# Side-chain preferences of a minibinder against RecR

A proline on a short helical stretch of the bacterial recombination protein RecR marks the site considered here, with a glycine-containing loop and a longer helix beside it. A 70-residue helical minibinder lies across all three. All structures and outcomes come from computational prediction, and none has been checked by experiment.

Target sequence: MPSAFEKLQQQLKQLPGLGYRSSERIALHLLVEKPQRLPALVAALEEAARTVRRCTRCGNLAEAELCPICADERRDPSLVCVVEEVPDLVALERSGAYRGVYHVLHGKLSPMHGVGPDDLNVASLLARVESGAVGELILALSNDVEGEATCHYLTEQLKKGKAPQITRIGFGLPSGGGVLYADSVTLKSALDARRSYS

Starting binder: DVGGELDRAIASLEALMRRVLSPADYEWYSIYARRLLRRAAARGLRVLRRRAREFRRDVLRWARREARRQ

In silico complex, binder last:
């Protein structure tokens, strides 16, 4: 039977970026060094779990029906950038280069990992486009087989209706992780160099 | 040549997928297969043959998984 301390380490180790040593250091910090921080952390986790949801329009993090980006009237709502995951959106926002809104797929097509179209936030994207609200759809998906297959799949689905202009972000990036691992200058260049996709 | 082998590999895999996958799964699997094999062919005949063999196994694994869920 793992101890309560070991159970905490195991849960922390499952988090991205944490290994055995960092999980142990965090556990000791919260239980021994600064125990007053533990109830504050638990309260923050519980509050986030109650209030943070997916934006009903784009799938980004939100604390209301729409995320702050979708609710921002200064943004161009006809310019929609499709990303794989929320961290990709965050990276593009840090670039400061983008004035449109987003759509988060929450993954990409991957037979190896058992991910098909029904596992992705595609149906709401198709509905957004069908409504006529989208003038340009920018595909900011990873430069790998899965990303390419996903781009092609979306294009084929959109051809069944009234398609917007579809562009693909210009990649000078290595594959693996898409926009998340690119700096702000590289992301700006990729947006500026986007090309028609068909 | 590599182009002819690519066409035959795609045709062979699509025939398999039509036989063992639902029409809905066939649609997106076919898109994935074409992209995978085109990339493999660009790297050469040996890579194409290996990727085609690997993908065939993946299709059969997916089909068995779907059959068990029935």
């Amino acid at each position: 039977m793992p101890s309560a301390f070991e159970k905490l380490q195991q849960q922390l180790k499952q988090l991205p970026g944490l290994g055995y040593r960092s999980s142990e250091r965090i556990a000791l910090h919260l239980l021994v060094e600064k125990p007053q921080r533990l109830p504050a952390l638990v309260a923050a986790l519980e509050e986030a779990a109650r209030t943070v949801r997916r934006c009903t329009r784009c799938g980004n993090l939100a604390e209301a029906e729409l995320c702050p980006i979708c609710a921002d009237e200064r943004r161009d709502p006809s310019l929609v950038c499709v990303v794989e995951e929320v961290p990709d959106l965050v990276a593009l926002e840090r670039s400061g280069a983008y004035r449109g809104v987003y759509h988060v797929l929450h993954g990409k097509l991957s037979p190896m990992h058992g991910v098909g179209p029904d596992d992705l936030n595609v149906a709401s994207l198709l509905a957004r486009v069908e409504s006529g609200a989208v003038g340009e759809l920018i595909l900011a998906l990873s430069n790998d087989v899965e990303g390419e297959a996903t781009c092609h799949y979306l294009t084929e689905q959109l051809k069944k209706g009234k398609a917007p202009q579809i562009t693909r972000i210009g990649f000078g990036l290595p594959s693996g992780g898409g926009v998340l691992y690119a700096d702000s200058v590289t992301l700006k260049s990729a947006l500026d160099a986007r090309r028609s996709y068909s | 040549d590599v182009g002819g082998e690519l066409d035959r590999a795609i045709a062979s895999l699509e025939a398999l997928m039509r036989r063992v996958l639902s029409p809905a799964d066939y649609e997106w699997y076919s898109i994935y297969a074409r992209r995978l094999l085109r990339r493999a062919a660009a790297r050469g005949l040996r890579v194409l043959r290996r990727r085609a063999r690997e993908f065939r196994r993946d299709v059969l694994r997916w089909a068995r998984r779907e059959a068990r869920r029935q």

Residues numbered above 100 belong to the target, and all others named here belong to the binder. At the start, Trp28, Tyr29 and Tyr32 of the binder's second helix gather around the proline, Pro111. Glu27, Ile31, Arg35, Leu36 and Arg39 follow the target from Lys160 back to Asn143, while Trp62, on the third helix, meets Gly114. Each design makes one edit to the current lead, initially the starting binder, and is compared with it.

## The aromatic cluster around Pro111

With Y32A, predicted affinity decreases. The binder's Tyr32 lies against Pro111, Val145, Glu146 and Ala149 and forms a hydrogen bond with Glu146. The alanine design cannot be placed reliably on the target, plausibly because a methyl group is too small to span the space between the proline and the longer helix.

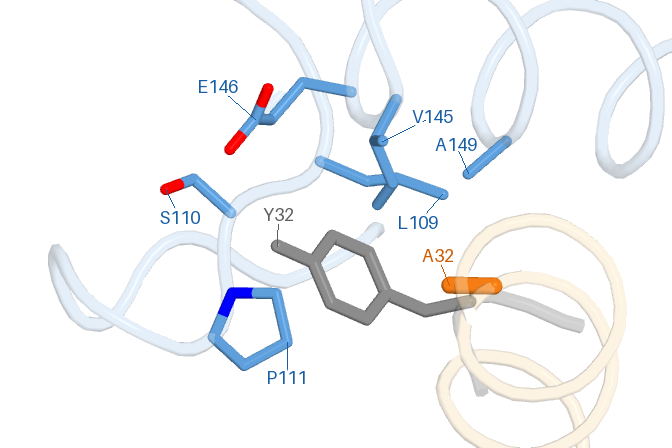
Y32A overlaid on the earlier pose near Pro111, Glu146 and Ala149, with the old side chain gray, the new one orange and target residues blue. In every panel, a dashed line is a polar contact in that particular model; the description keeps to bonds found in a majority of the models.

W28Y lowers predicted affinity sharply. The binder's tryptophan touches Leu109, Pro111, Gly116, Pro117 and Tyr153, and its replacement leaves the binding mode uncertain. Aromatic character alone seems insufficient here, and the broader, less polar indole is probably needed to cover this patch.

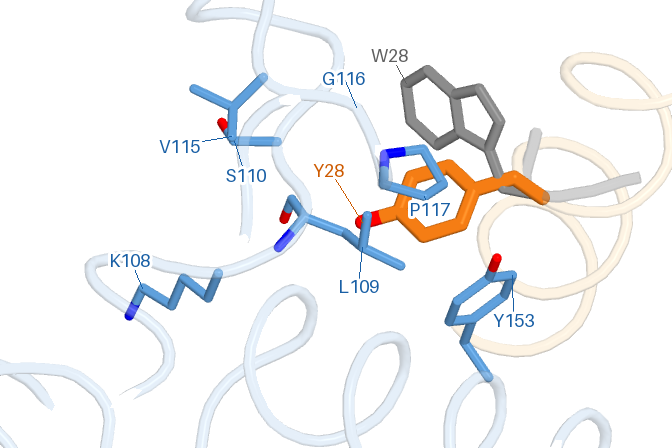
W28Y overlaid on the earlier pose, with target Leu109, Gly116, Pro117 and Tyr153.

## The face along Asn143 to His152

R39F leaves predicted affinity essentially unchanged and is not kept. The binder's Arg39 donates a hydrogen bond to Asn143 and rests on Asp144 and Val145, whereas phenylalanine finds no lasting partner. Elsewhere, Trp62 gains Val115 and Tyr32 loses its hydrogen bond. The arginine's contacts appear dispensable in this background.

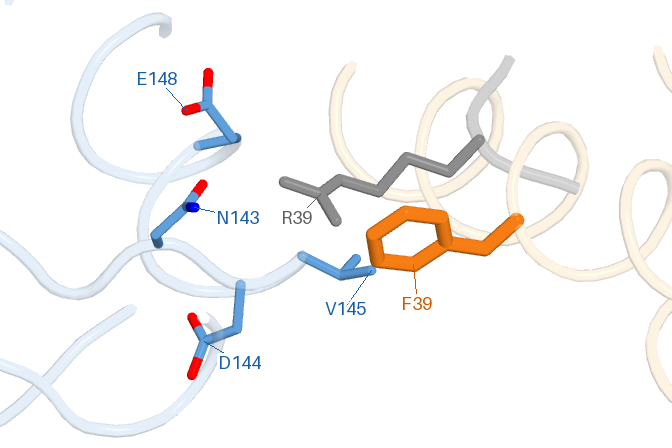
R39F beside target Asn143, Asp144, Val145 and Glu148.

Predicted affinity increases greatly with R35Y, and this design becomes the current lead. The binder's Arg35 lies against Glu148 and His152, with a hydrogen bond to the latter. Tyrosine touches both without that bond and adds Ala149, suggesting that a rigid ring covers this helix face better than a flexible, charged chain. Its neighbours also shift: Ile31 trades His152 for Glu156, Leu36 reaches Ala149, and Tyr32 gains Leu109 while losing Val145 and its hydrogen bond to Glu146.

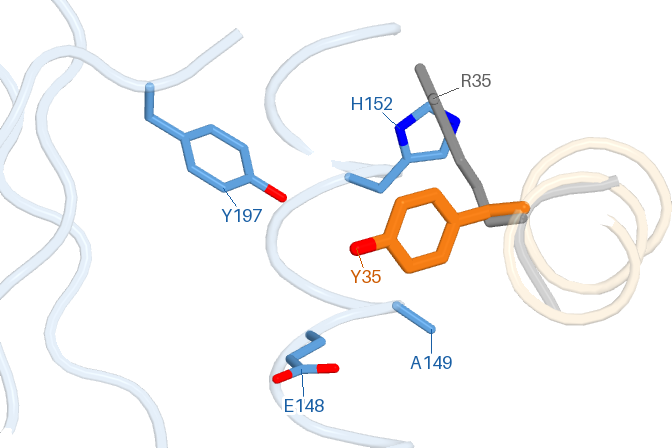
R35Y with target Glu148, Ala149 and His152, the earlier binder overlaid on the new pose.

R38E is predicted to be harmless but offers no gain, so arginine stays. Arg38, on the binder's second helix, only grazes His152, and glutamate makes no persistent contact. Tolerance of a charge reversal fits a largely exposed position.

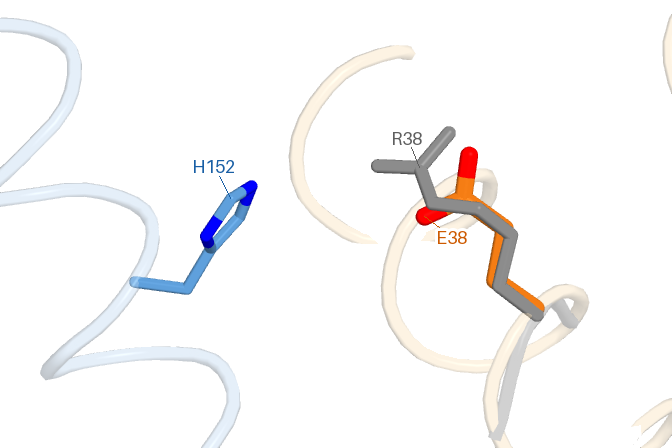
R38E next to target His152.

## The rim and the longer target helix

R65H causes a large decrease in predicted affinity. In the current lead, Arg65 extends from the binder's third helix to the target's loop at Gly114. Histidine does not hold that contact, probably because it lacks the reach.

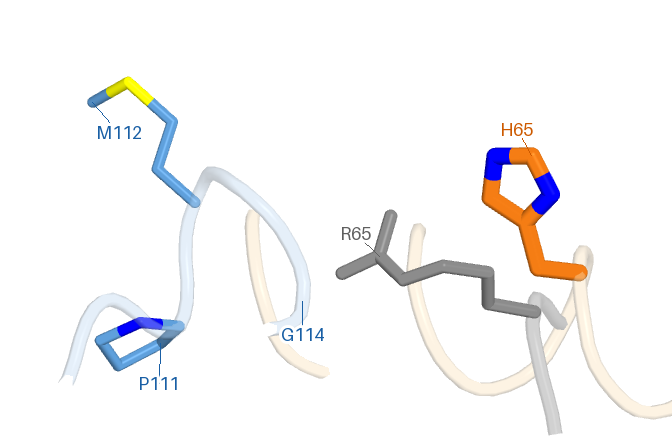
R65H near target Pro111, Met112 and Gly114.

R38L is predicted to be harmful. Leucine gives up the glancing contact with the target's His152, but so does the tolerated glutamate, so the contacts do not explain the result. This exposed position may simply prefer a polar side chain.

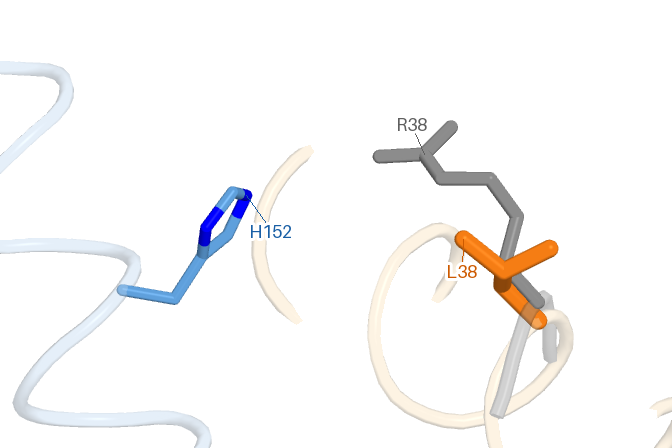
R38L next to target His152.

With E27Y, predicted affinity falls steeply. Glu27, on the binder's second helix, forms a salt bridge with Lys160, and the tyrosine design has no dependable bound arrangement. The lost charge, the added bulk or both could be responsible.

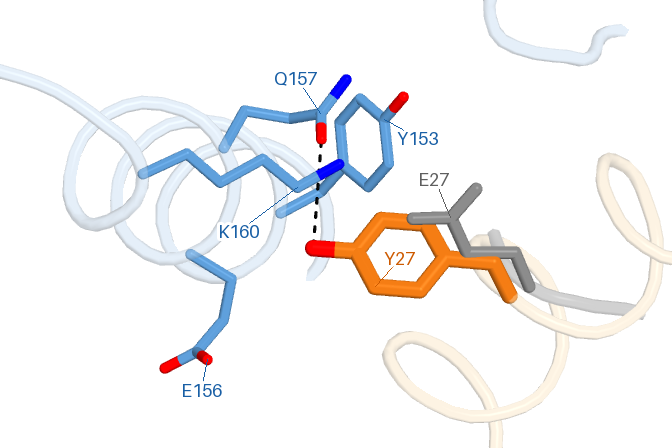
E27Y among target Tyr153, Glu156, Gln157 and Lys160.

Y35K is predicted to be very harmful. Lysine touches the same target residues as tyrosine, namely Glu148, Ala149 and His152, while contacts at binder positions 27, 31, 32 and 36 rearrange. Since arginine also fares far worse than tyrosine, the flat ring likely matters more than a positive charge near Glu148. Having the same partners need not mean fitting them equally well.

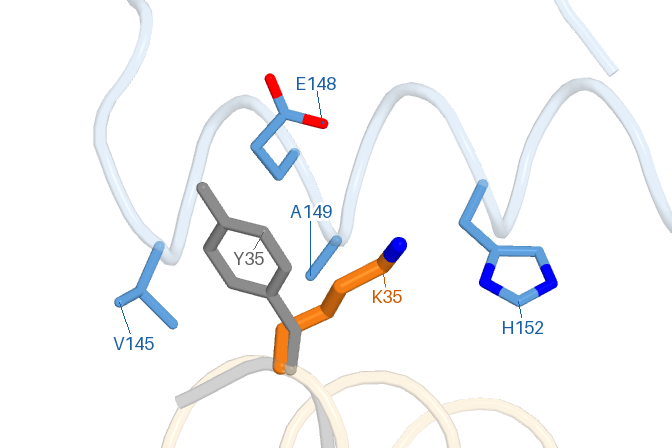
Y35K with target Glu148, Ala149 and His152, the earlier binder overlaid on the new pose.

R39E strongly decreases predicted affinity. In the current lead, the binder's Arg39 forms a salt bridge with Glu148, whereas glutamate has no stable partner. Leu36 also loses Ala149, and new contacts from Ile31, Tyr32 and Phe55 do not compensate. Repulsion from the target's Asp144 and Glu148 could explain why glutamate is costly where neutral phenylalanine is tolerated, although those edits are made in different backgrounds.

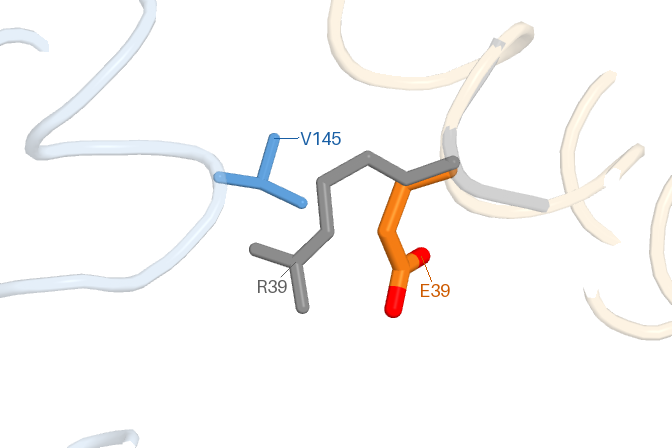
R39E near target Val145, the earlier binder overlaid on the new pose.

A large drop in predicted affinity follows E27Q. Glutamine is nearly the same size as glutamate, but it cannot form the salt bridge to the target's Lys160 and settles on no other partner. Together with E27Y, this points to the negative charge as the important feature.

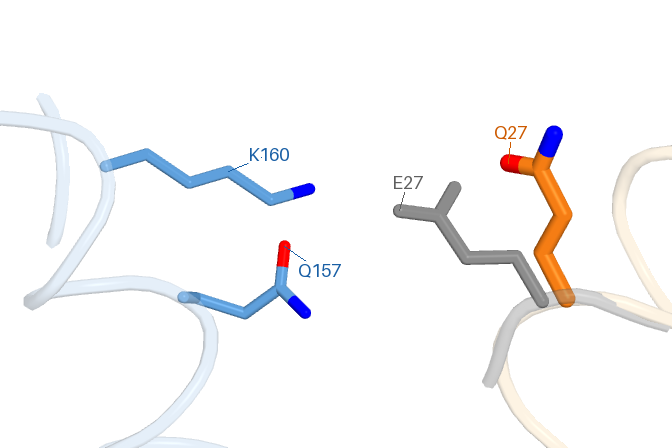
E27Q facing target Gln157 and Lys160.

## The binder's third helix

R51W makes no appreciable difference to predicted affinity and is not carried forward. The binder's Arg51 merely brushes Val145, while tryptophan rests against it. A fuller hydrophobic contact at the periphery thus need not improve a design.

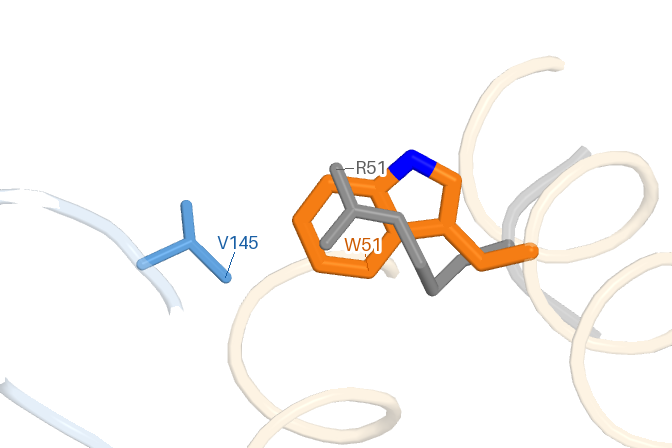
R51W beside target Val145.

Predicted affinity decreases with R65L. Like histidine, leucine loses the contact with the target's Gly114, although the penalty is smaller and the binder's Trp28 picks up Val115. Both replacements are consistent with a need for arginine's long, polar side chain to reach the loop.

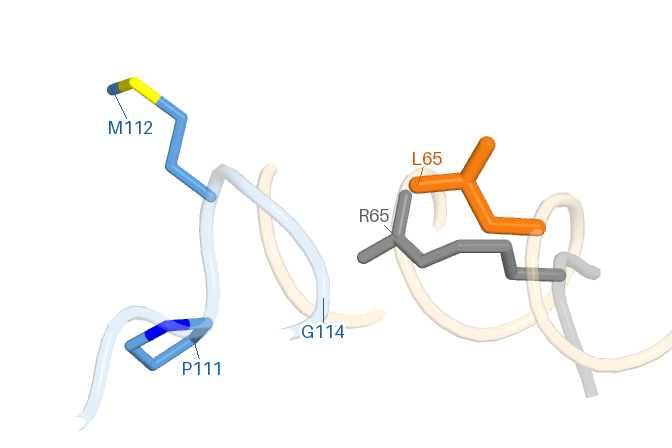
R65L near target Pro111, Met112 and Gly114.

## The centre of the interface

Y32F reduces predicted affinity substantially. Phenylalanine keeps the tyrosine's contacts with Leu109, Pro111 and Ala149 and adds Glu146. Nearby, the binder's Tyr35 loses His152, which Ile31 gains, and Leu36 loses Ala149. The hydroxyl makes no hydrogen bond to the target in the current lead, so a broken bond is no ready explanation. It may instead help to seat the helix.

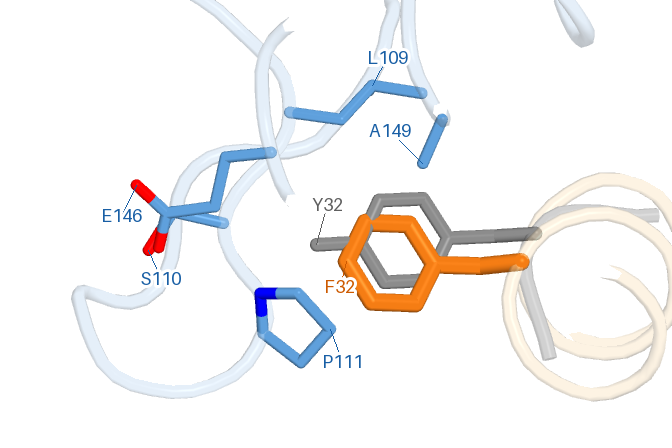
Y32F among target Leu109, Pro111, Glu146 and Ala149.

Y32E is predicted to be severely harmful. No reliable complex emerges once the ring lying on the target's Leu109, Pro111 and Ala149 is gone. A carboxylate presumably suits these nonpolar side chains poorly, particularly with Glu146 close by.

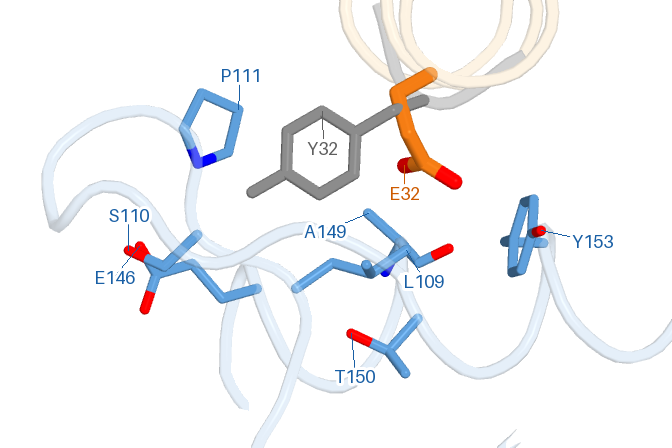
Y32E overlaid on the earlier pose, with target Leu109, Pro111, Glu146 and Ala149.

I31H brings a steep decrease in predicted affinity. The binder's Ile31 sits against Tyr153 and Glu156, and the position of the histidine design on the target is uncertain. A polar imidazole is probably a poor substitute for a branched aliphatic group against the tyrosine ring.

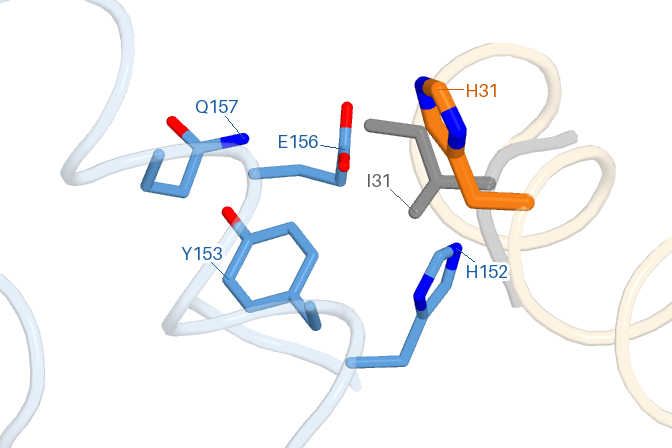
I31H beside target His152, Tyr153, Glu156 and Gln157.

With Y32R, predicted affinity is far lower. The ring on the target's Leu109, Pro111 and Ala149 is again removed, and no trustworthy binding mode results, despite a charge complementary to Glu146. Alanine, phenylalanine and both charges all fall short, suggesting that this position uses both the ring and the hydroxyl of tyrosine.

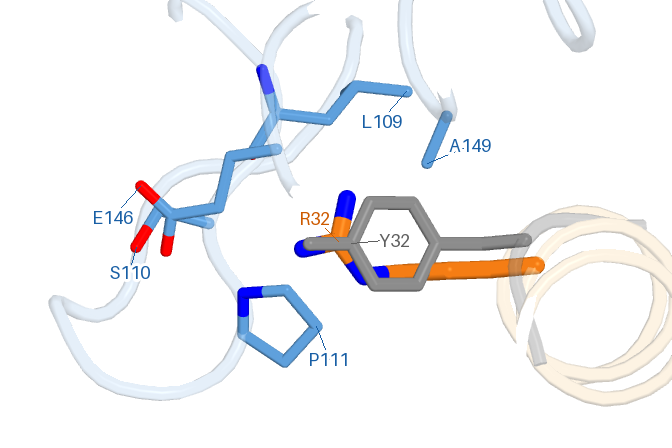
Y32R overlaid on the earlier pose, with target Leu109, Pro111, Glu146 and Ala149.

Y29M increases predicted affinity and is carried into the current lead. Both side chains lie against the target's Pro111, but flexible methionine may conform to its ring more closely. The binder's Glu27 regains a hydrogen bond to Gln157, and Ile31 exchanges Glu156 for Ala149 and His152, while Tyr32 loses Leu109 and Leu36 loses Ala149. The same shifts accompany Y35K, so they alone cannot explain the gain.

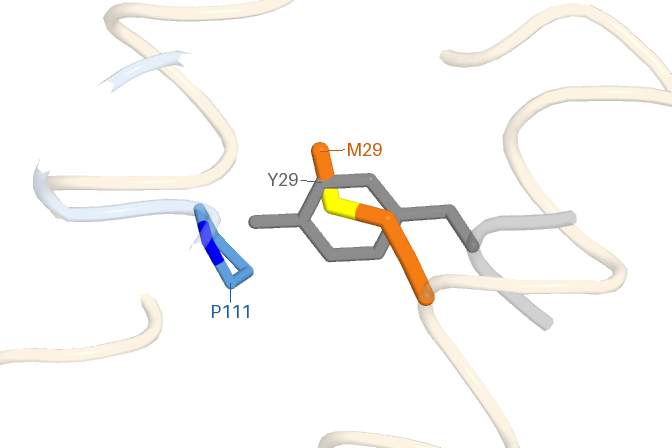
Y29M against target Pro111.

## The interface as a whole

The best design overall is R35Y+Y29M, whose predicted affinity is far above that of the starting binder and whose interface is modelled with confidence.

Final binder: DVGGELDRAIASLEALMRRVLSPADYEWMSIYARYLLRRAAARGLRVLRRRAREFRRDVLRWARREARRQ

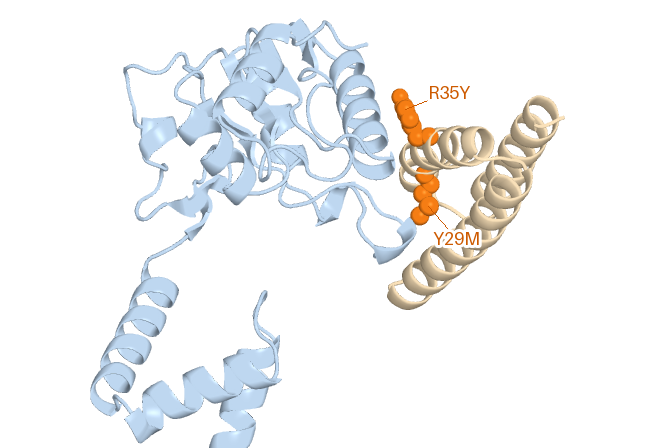
The whole final complex, with the target pale blue, the binder pale orange and the edited side chains Met29 and Tyr35 as orange spheres.

The predictions favor a binder whose second helix presents an uncharged, largely aromatic centre to RecR. This means tryptophan at 28 between the target's Pro111 and Tyr153, tyrosine at 32 between Pro111 and Ala149, methionine at 29 on the proline, and isoleucine at 31 against Tyr153. Tyrosine at 35 covers Glu148, Ala149 and His152. In the final model, Tyr32 and Tyr35 also form hydrogen bonds with Glu146 and His152, respectively.

At the rim, the predictions favor a negative charge at binder position 27 for Lys160, and arginine at 65, which in the final model bonds to the backbone of Gly114. Arginine suits position 39 near Glu148, while positions 38 and 51 offer no gain with the residues tried. The changes predicted to cost affinity, and so to be avoided, are smaller or charged side chains in the centre, loss of the Tyr32 hydroxyl, histidine at 31, a neutral residue at 27, leucine at 38, an acid at 39 and a shorter side chain at 65.